The target is a nucleotidyltransferase domain-containing protein from Archaea.

Target sequence: MQKLSIALLKKKLPRYPHLSELEIFVMRIKKEDPEFIMLYGSLARGNYTQFSDIDVLCVFNQEFKTPRERFLKAYRCSDGLVQTKTYSLTEFQKNIENGNSFLLKIIAEGFILLSKIPDKKIKKWIELGKINSHIAYFAPY

Starting nanobody, numbered sequentially along the chain: QLQLVESGGGLVQAGGSMRLSCAASRNIDLFRLGWHRQAPGKQRELVAKIGGKVPIYADSVKGRFTISRDNTKNTVYLQMNSLKVEDTAVYYCAARDLERGENYWGQGTQVTVSS

Structure prediction before any mutation:
């Protein structure tokens, strides 16, 4: 896991022309009191083009009634270039601990932009998720 | 399901202008919209896209083409100015459902720029 400021991210991604959209998104979503915001995808991997979307994982300490309400919680902060994937904090923890391959991958490759979750806590969830993904591979037995 | 129907194509002289329209069959508020084109013997390429306020353009059309959307009419537009012969292509309207990740295409409209 790596934490990066927007300023350092601009230096790390010099050929991507739209990081101001991420900066605006982060300023807006801070007002929604997120628990965790992470950049992932081609920008985080370094294999982007000028046409790449900005992929952002968003976590809130809130339960959502519908998938649409969950989507809109973060997406309303976007001008359309930032693509959001949103979890409640309980879903985020549960999916990591259960070995969700998508979340384990993006946490390993992504850049933390904001976090209220202590690094030790996330690392413990990841370690359990690695164990559970290995068990699931060789189980059901 | 989303249906997209392009209109406004045709024949235009080099240096001229043309406006393409794309009518969507339902509300497009949570869609990213765009235009692609395919010239004879070439691969389909992005021309412009717009999710919310910030449009993105291919370098070949930047400064000449303008994408816009009117969500109240479920319509996306492509204003094409200073047309060149190399802009001749079939133009396709495209939409991406941002909630579900599904992509949709229109059937295309021909734009022919004569010298």
């Amino acid at each position: 896991m790596q934490k990066l400021s927007i300023a350092l991210l601009k230096k790390k991604l010099p050929r991507y022309p739209h990081l101001s959209e991420l900066e605006i998104f982060v300023m807006r979503i801070k007002k929604e009191d997120p628990e965790f915001i992470m950049l992932y995808g081609s920008l985080a991997r370094g294999n982007y083009t000028q046409f790449s979307d900005i992929d952002v994982l968003c976590v809130f300490n809130q339960e959502f009634k519908t998938p649409r309400e969950r989507f809109l919680k973060a997406y309303r902060c976007s001008d359309g270039l930032v693509q959001t994937k949103t979890y409640s904090l309980t879903e985020f923890q549960k999916n990591i601990e259960n070995g969700n391959s998508f979340l384990l991958k993006i946490i390993a490759e992504g850049f933390i932009l904001l976090s209220k979750i202590p690094d030790k806590k996330i690392k413990k969830w990841i370690e359990l998720g690695k164990i559970n993904s290995h068990i699931a591979y060789f189980a059901p037995y | 399901q989303l249906q997209l129907v392009e209109s406004g194509g045709g024949l235009v002289q080099a240096g001229g202008s043309m406006r393409l329209s794309c009518a969507a069959s339902r509300n497009i508020d949570l869609f990213r919209l765009g235009w692609h084109r395919q010239a004879p013997g070439k691969q389909r390429e992005l021309v412009a896209k717009i999710g919310g306020k910030v449009p993105i353009y291919a370098d070949s059309v930047k400064g000449r083409f303008t994408i816009s959307r009117d969500n109240t009419k479920n319509t996306v537009y492509l204003q094409m100015n200073s047309l060149k012969v190399e802009d001749t292509a079939v133009y396709y309207c495209a939409a991406r459902d941002l909630e579900r990740g599904e992509n949709y295409w229109g059937q295309g409209t021909q734009v022919t720029v004569s010298s």

All structures and all effects on binding described here are computed, not measured.

The first trial is E99→M, in the binder's CDR3 loop. The glutamate lies against the target's R68 and F71 and forms a salt bridge with R68. Checked in silico, the swap looks like an upgrade, and this design becomes the reference, the best so far and the base for further swaps. Methionine gives up the salt bridge but keeps both neighbors and adds the target's P67. This helical patch probably rewards a flexible, nonpolar side chain more than a charge pair.

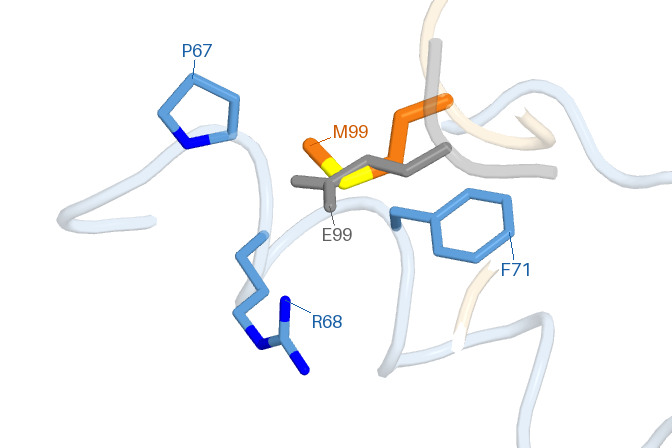
E99→M, with the old side chain in gray, the new one in orange and target residues P67, R68 and F71 in blue. In every panel, a dashed line is a polar contact in that particular model; the description keeps to bonds found in a majority of the models.

Next comes G52→R in CDR2, where glycine only grazes the target's D79 and G80. Modeling suggests that the binder gains affinity, so the swap joins the reference. Arginine rests against the target's Y75 and D79 and hydrogen-bonds to the backbone of S78. Backbone hydrogen bonds link binder positions 52 and 54 to D79, and the binder's K53 settles against it too. The long side chain may help seat this whole stretch of CDR2.

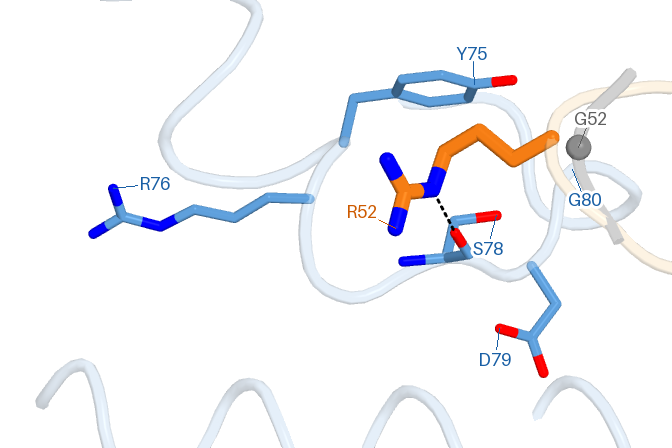
G52→R beside the target's Y75, S78, D79 and G80.

The third trial pairs L30→D in CDR1 with G51→A in CDR2. The leucine touches the target's R68 and F71, while the glycine skims Y75, D79 and G80. If tested, the pair should come out level with the reference, which stays as it is. Aspartate forms a salt bridge with R68 and still meets F71, and alanine leans on G80. Each swap could be neutral, or their effects could cancel.

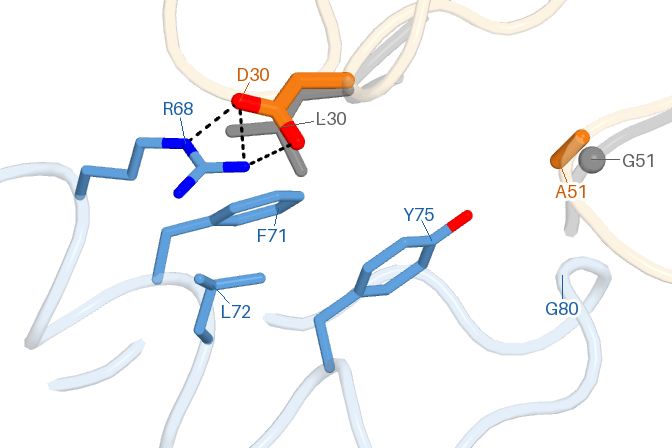
L30→D and G51→A with the target's R68, F71, Y75 and G80.

L30→D then returns alongside K49→N in CDR2. The lysine hydrogen-bonds to the backbone of the target's F51 and forms a salt bridge with D53. In silico, this looks like a large downgrade, and it is dropped. The binder can no longer be placed reliably, so there are no new contacts to read. Since L30→D is tolerated in the previous pairing, suspicion falls on losing the lysine, though this trial does not isolate it.

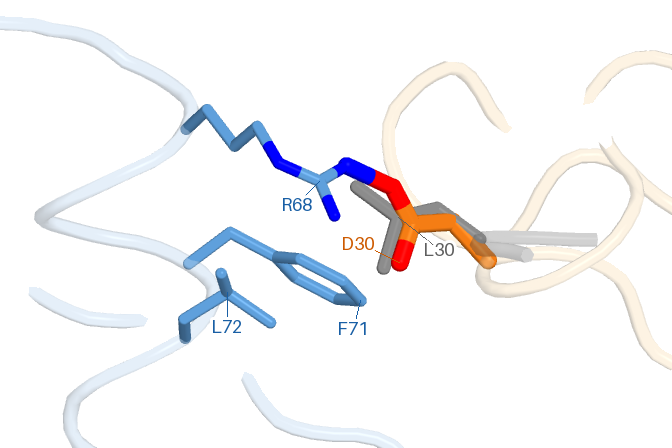
L30→D near the target's R68, F71 and L72.

Back in CDR3, L98→F replaces a leucine that sits against the target's aromatic F71 and Y75. Modeling suggests a loss of affinity, so leucine stays. Phenylalanine keeps both contacts and extends to the target's Q83. Its larger, rigid ring may fit this spot less comfortably despite touching more.

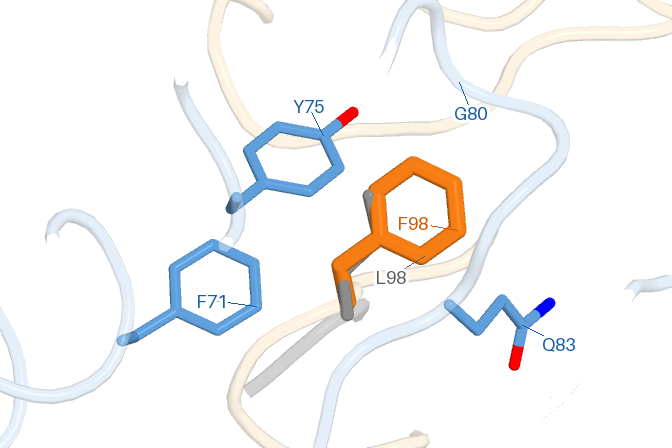
L98→F among the target's F71, Y75 and Q83.

L98→Y puts a ring with a hydroxyl in place of that same leucine. If tested, it should come out behind the reference, and it is not kept. Tyrosine touches the target's F71, Y75 and Q83 and adds a hydrogen bond to the backbone of G80. That bond apparently cannot repay the cost of a bulky ring.

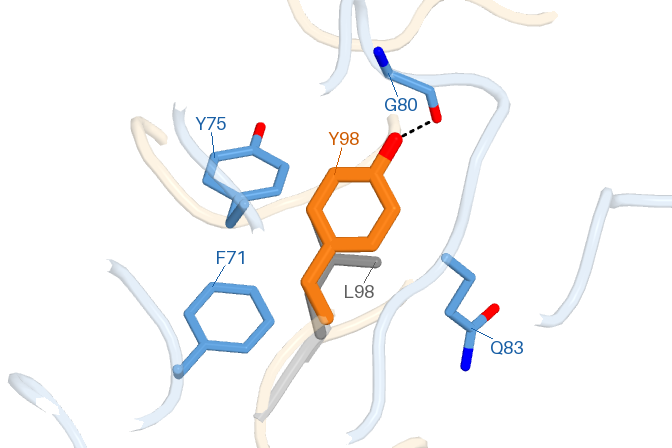
L98→Y with the target's F71, Y75, G80 and Q83.

The seventh trial combines R32→Q in CDR1 with N103→S in CDR3. The arginine forms a salt bridge with the target's D53, while the asparagine has no lasting contact with the target. The computational check points to an upgrade, and both swaps enter the reference. Glutamine hydrogen-bonds to D53, and the binder's R96 now forms a salt bridge with that aspartate. The serine makes no stable contact either. With the binder's K49 already paired to D53, a smaller, neutral residue at 32 may ease crowding among positive charges and let R96 in.

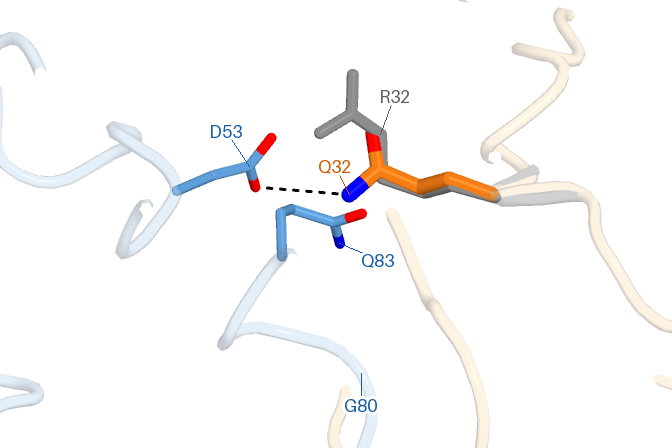
R32→Q near the target's D53, G80 and Q83.

V54→A trims a CDR2 residue that lies against the target's D79 and shares a backbone hydrogen bond with it. Modeling suggests that the binder retains its affinity, and the reference keeps valine. Alanine still touches D79, though the hydrogen bond drops out. Neither that bond nor valine's extra bulk seems essential.

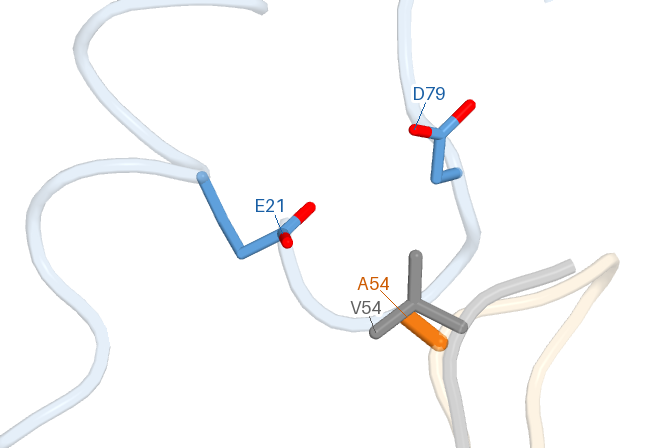
V54→A with the target's E21 and D79.

Q32→R puts arginine back where glutamine hydrogen-bonds to the target's D53, leaving the binder's S103 in place. In a test, this design should trail the reference, so glutamine stays. Arginine regains its salt bridge with D53, and the binder's R96 loses its own. This isolates position 32 as a contributor to the earlier gain and supports the idea that the two arginines compete.

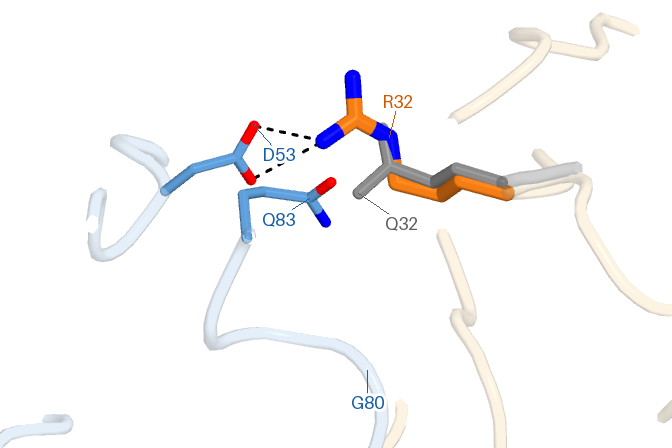
Q32→R near the target's D53, G80 and Q83.

M99→F changes the methionine that spans the target's P67, R68 and F71. Checked in silico, it looks like a downgrade and is set aside. Phenylalanine reaches the same residues, but the binder's neighboring L98 loses touch with F71. A flexible chain may share this surface more easily than a stiff ring.

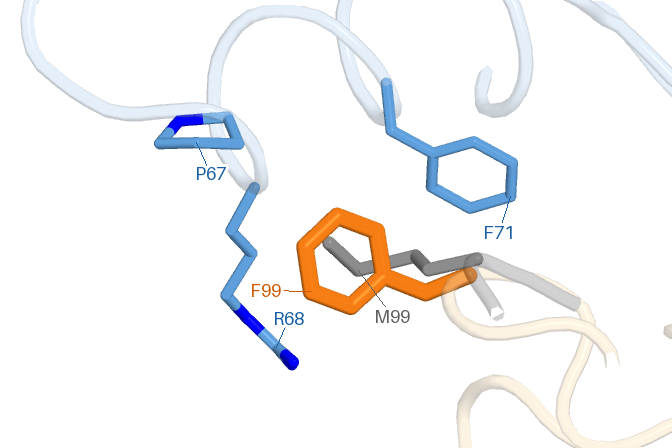
M99→F against the target's P67, R68 and F71.

The next trial makes Q32→R and M99→F together, replacing the glutamine at the target's D53 and the methionine on P67, R68 and F71. The modeled affinity falls, and neither swap is kept. Arginine forms a salt bridge with D53, and phenylalanine covers methionine's patch. Elsewhere, the binder's L30 reaches the target's L72, and the binder's R52 hydrogen-bonds to the target's backbone at R76. These additions apparently do not offset two individually unfavorable swaps.

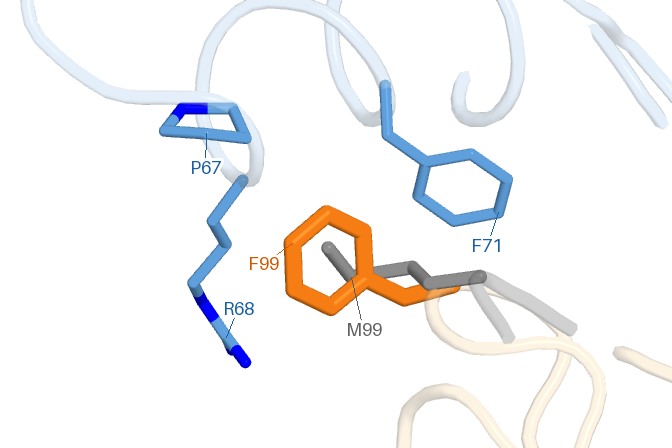
M99→F, one swap of the pair, with the target's P67, R68 and F71.

I56→V shortens a CDR2 side chain nestled against the target's H18, F51 and L81. If tested, it should run about even with the reference, so isoleucine remains. Valine holds on to F51 and L81 but loses H18, while the binder's D59 gains a hydrogen bond to the target's Q50. Either the H18 contact matters little or the new bond compensates.

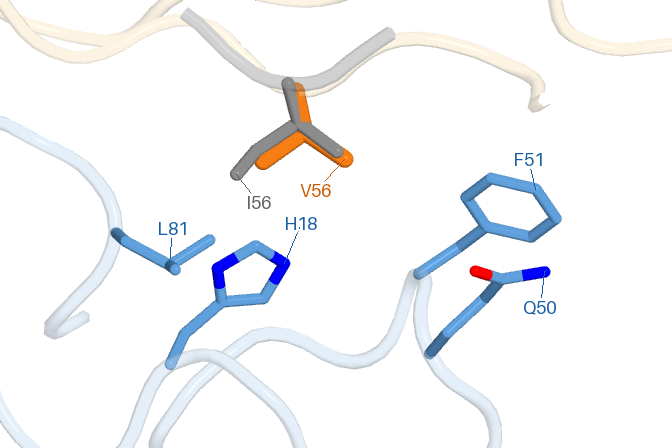
I56→V with the target's H18, Q50, F51 and L81.

L98→F is now tried on the reference carrying Q32 and S103, where leucine still lies against the target's F71 and Y75. In silico, it looks like a large downgrade, and it is discarded. The ring again touches F71, Y75 and Q83, and the binder's V54 stops resting against the target's D79. Excess bulk remains a plausible cause, though the contacts do not clearly explain the larger penalty.

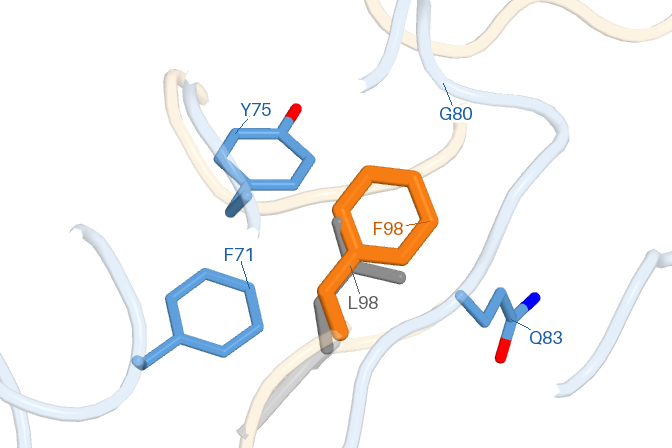
L98→F beside the target's F71, Y75, G80 and Q83.

Q32→L exchanges the glutamine that hydrogen-bonds to the target's D53 for a nonpolar residue of similar size. Modeling suggests that the binder loses affinity, so the reference is unchanged. Leucine only brushes D53, and its side chain cannot donate a hydrogen bond. Glutamine's advantage therefore seems to come from being polar as well as uncharged.

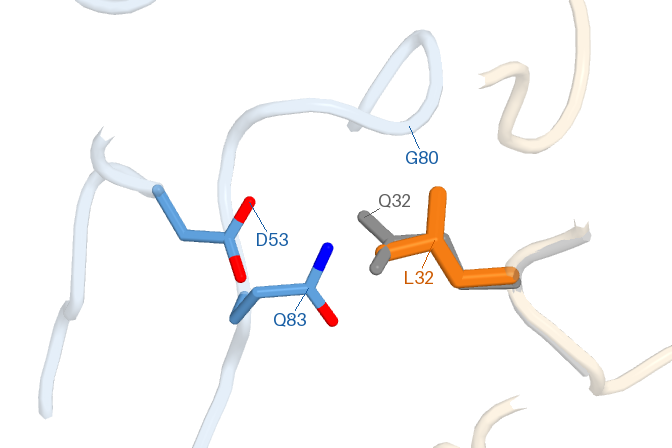
Q32→L near the target's D53, G80 and Q83.

L98→A removes most of the side chain that meets the target's F71 and Y75. If tested, it should finish level with the reference, which keeps leucine. Alanine retains only Y75, and other contacts shift. The binder's L30 trades the target's R68 for L72 and Y75, its R52 leaves Y75 and bonds to the target's R76 backbone, and its K53 no longer leans on D79. This rearrangement may explain why position 98 tolerates shrinking better than growing.

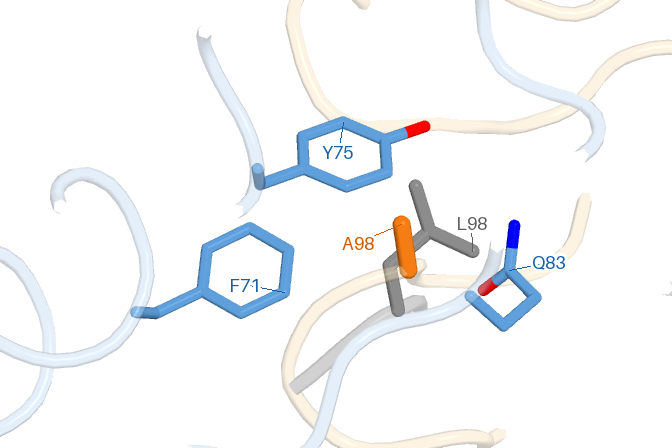
L98→A with the target's F71, Y75 and Q83.

R52→Y replaces the arginine that lies along the target's Y75 and D79 and hydrogen-bonds to the backbone of S78. The computational check shows a steep downgrade, so arginine stays. Tyrosine keeps only the contact with D79. Its rigid ring probably cannot follow arginine's path to the target's backbone.

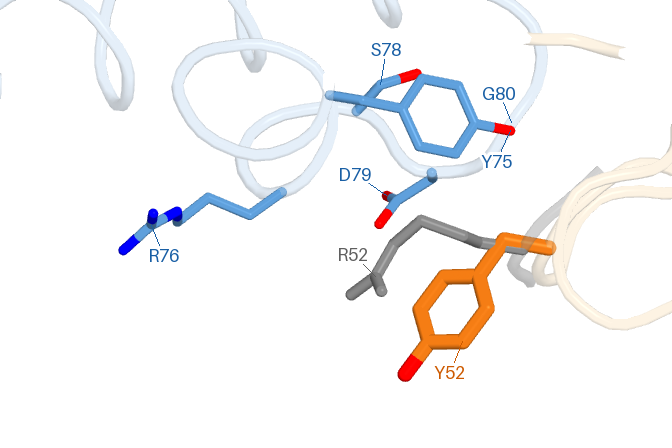
R52→Y beside the target's Y75, S78 and D79.

R52→I tries a branched, nonpolar residue in place of the same arginine. Modeling suggests a large loss of affinity, and the swap is dropped. Isoleucine touches both the target's Y75 and D79 and shares a backbone hydrogen bond with D79, but the bond to S78 is gone. Glycine and tyrosine lack that bond too, which suggests that arginine's long reach and polar tip are what count.

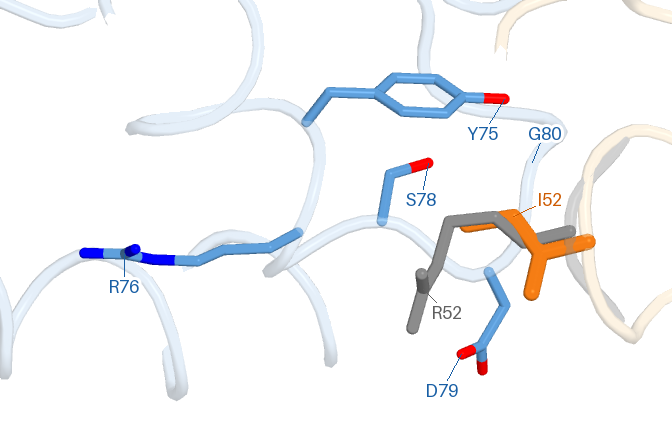
R52→I beside the target's Y75, S78 and D79.

K49→L changes the lysine that engages the target's D53 and the backbone of F51. If tested, it should come out far behind the reference, so lysine stays. Leucine finds no lasting contact with the target, although the binder's R52 gains a hydrogen bond to the target's R76 backbone. Losing the charged amine is the likely cause, consistent with the earlier pair containing K49→N.

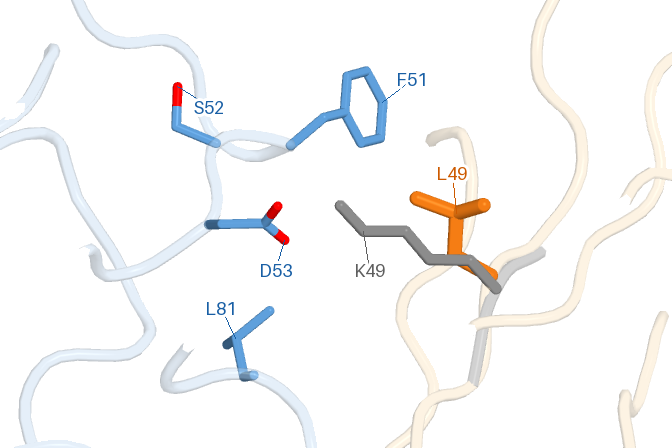
K49→L with the target's F51, S52, D53 and L81.

The best design overall is the reference from the seventh trial, carrying R32→Q, G52→R, E99→M and N103→S. It is predicted to bind far better than the start, with moderate confidence in the modeled interface.

Final sequence: QLQLVESGGGLVQAGGSMRLSCAASRNIDLFQLGWHRQAPGKQRELVAKIGRKVPIYADSVKGRFTISRDNTKNTVYLQMNSLKVEDTAVYYCAARDLMRGESYWGQGTQVTVSS

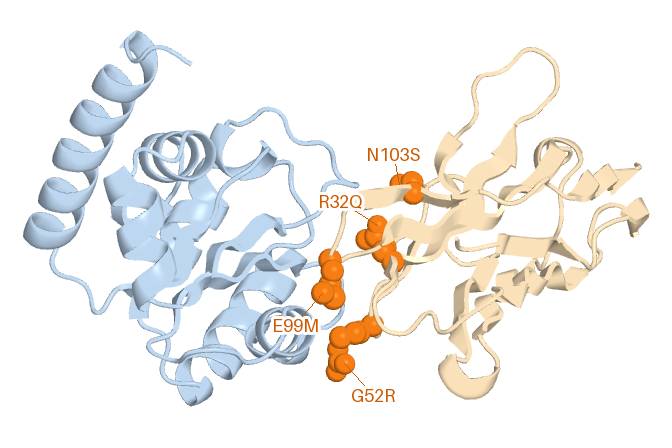
The whole final complex, with the target in pale blue, the binder in pale orange and side chains that differ from the start as orange spheres.

Against this target, the predictions favor polar anchors on its loops and moderately sized nonpolar residues on its helical patch. The target's D53 is best served by the binder's K49 and R96, with a neutral hydrogen-bond donor such as glutamine at 32. Binder position 52 favors arginine, which reaches the target's S78 backbone while positions 53 and 54 lie against D79. At binder position 99, flexible methionine suits the target's P67, R68 and F71. The binder's L30 and L98 add cover on F71, and its L46 and I56 do the same on the target's F51.

Smaller side chains look tolerable at binder positions 54, 56 and 98, each tried separately, but bring no predicted gain. The predictions argue against aromatic rings at 98 or 99, glutamate at 99, arginine or leucine at 32, and especially against giving up K49 or R52.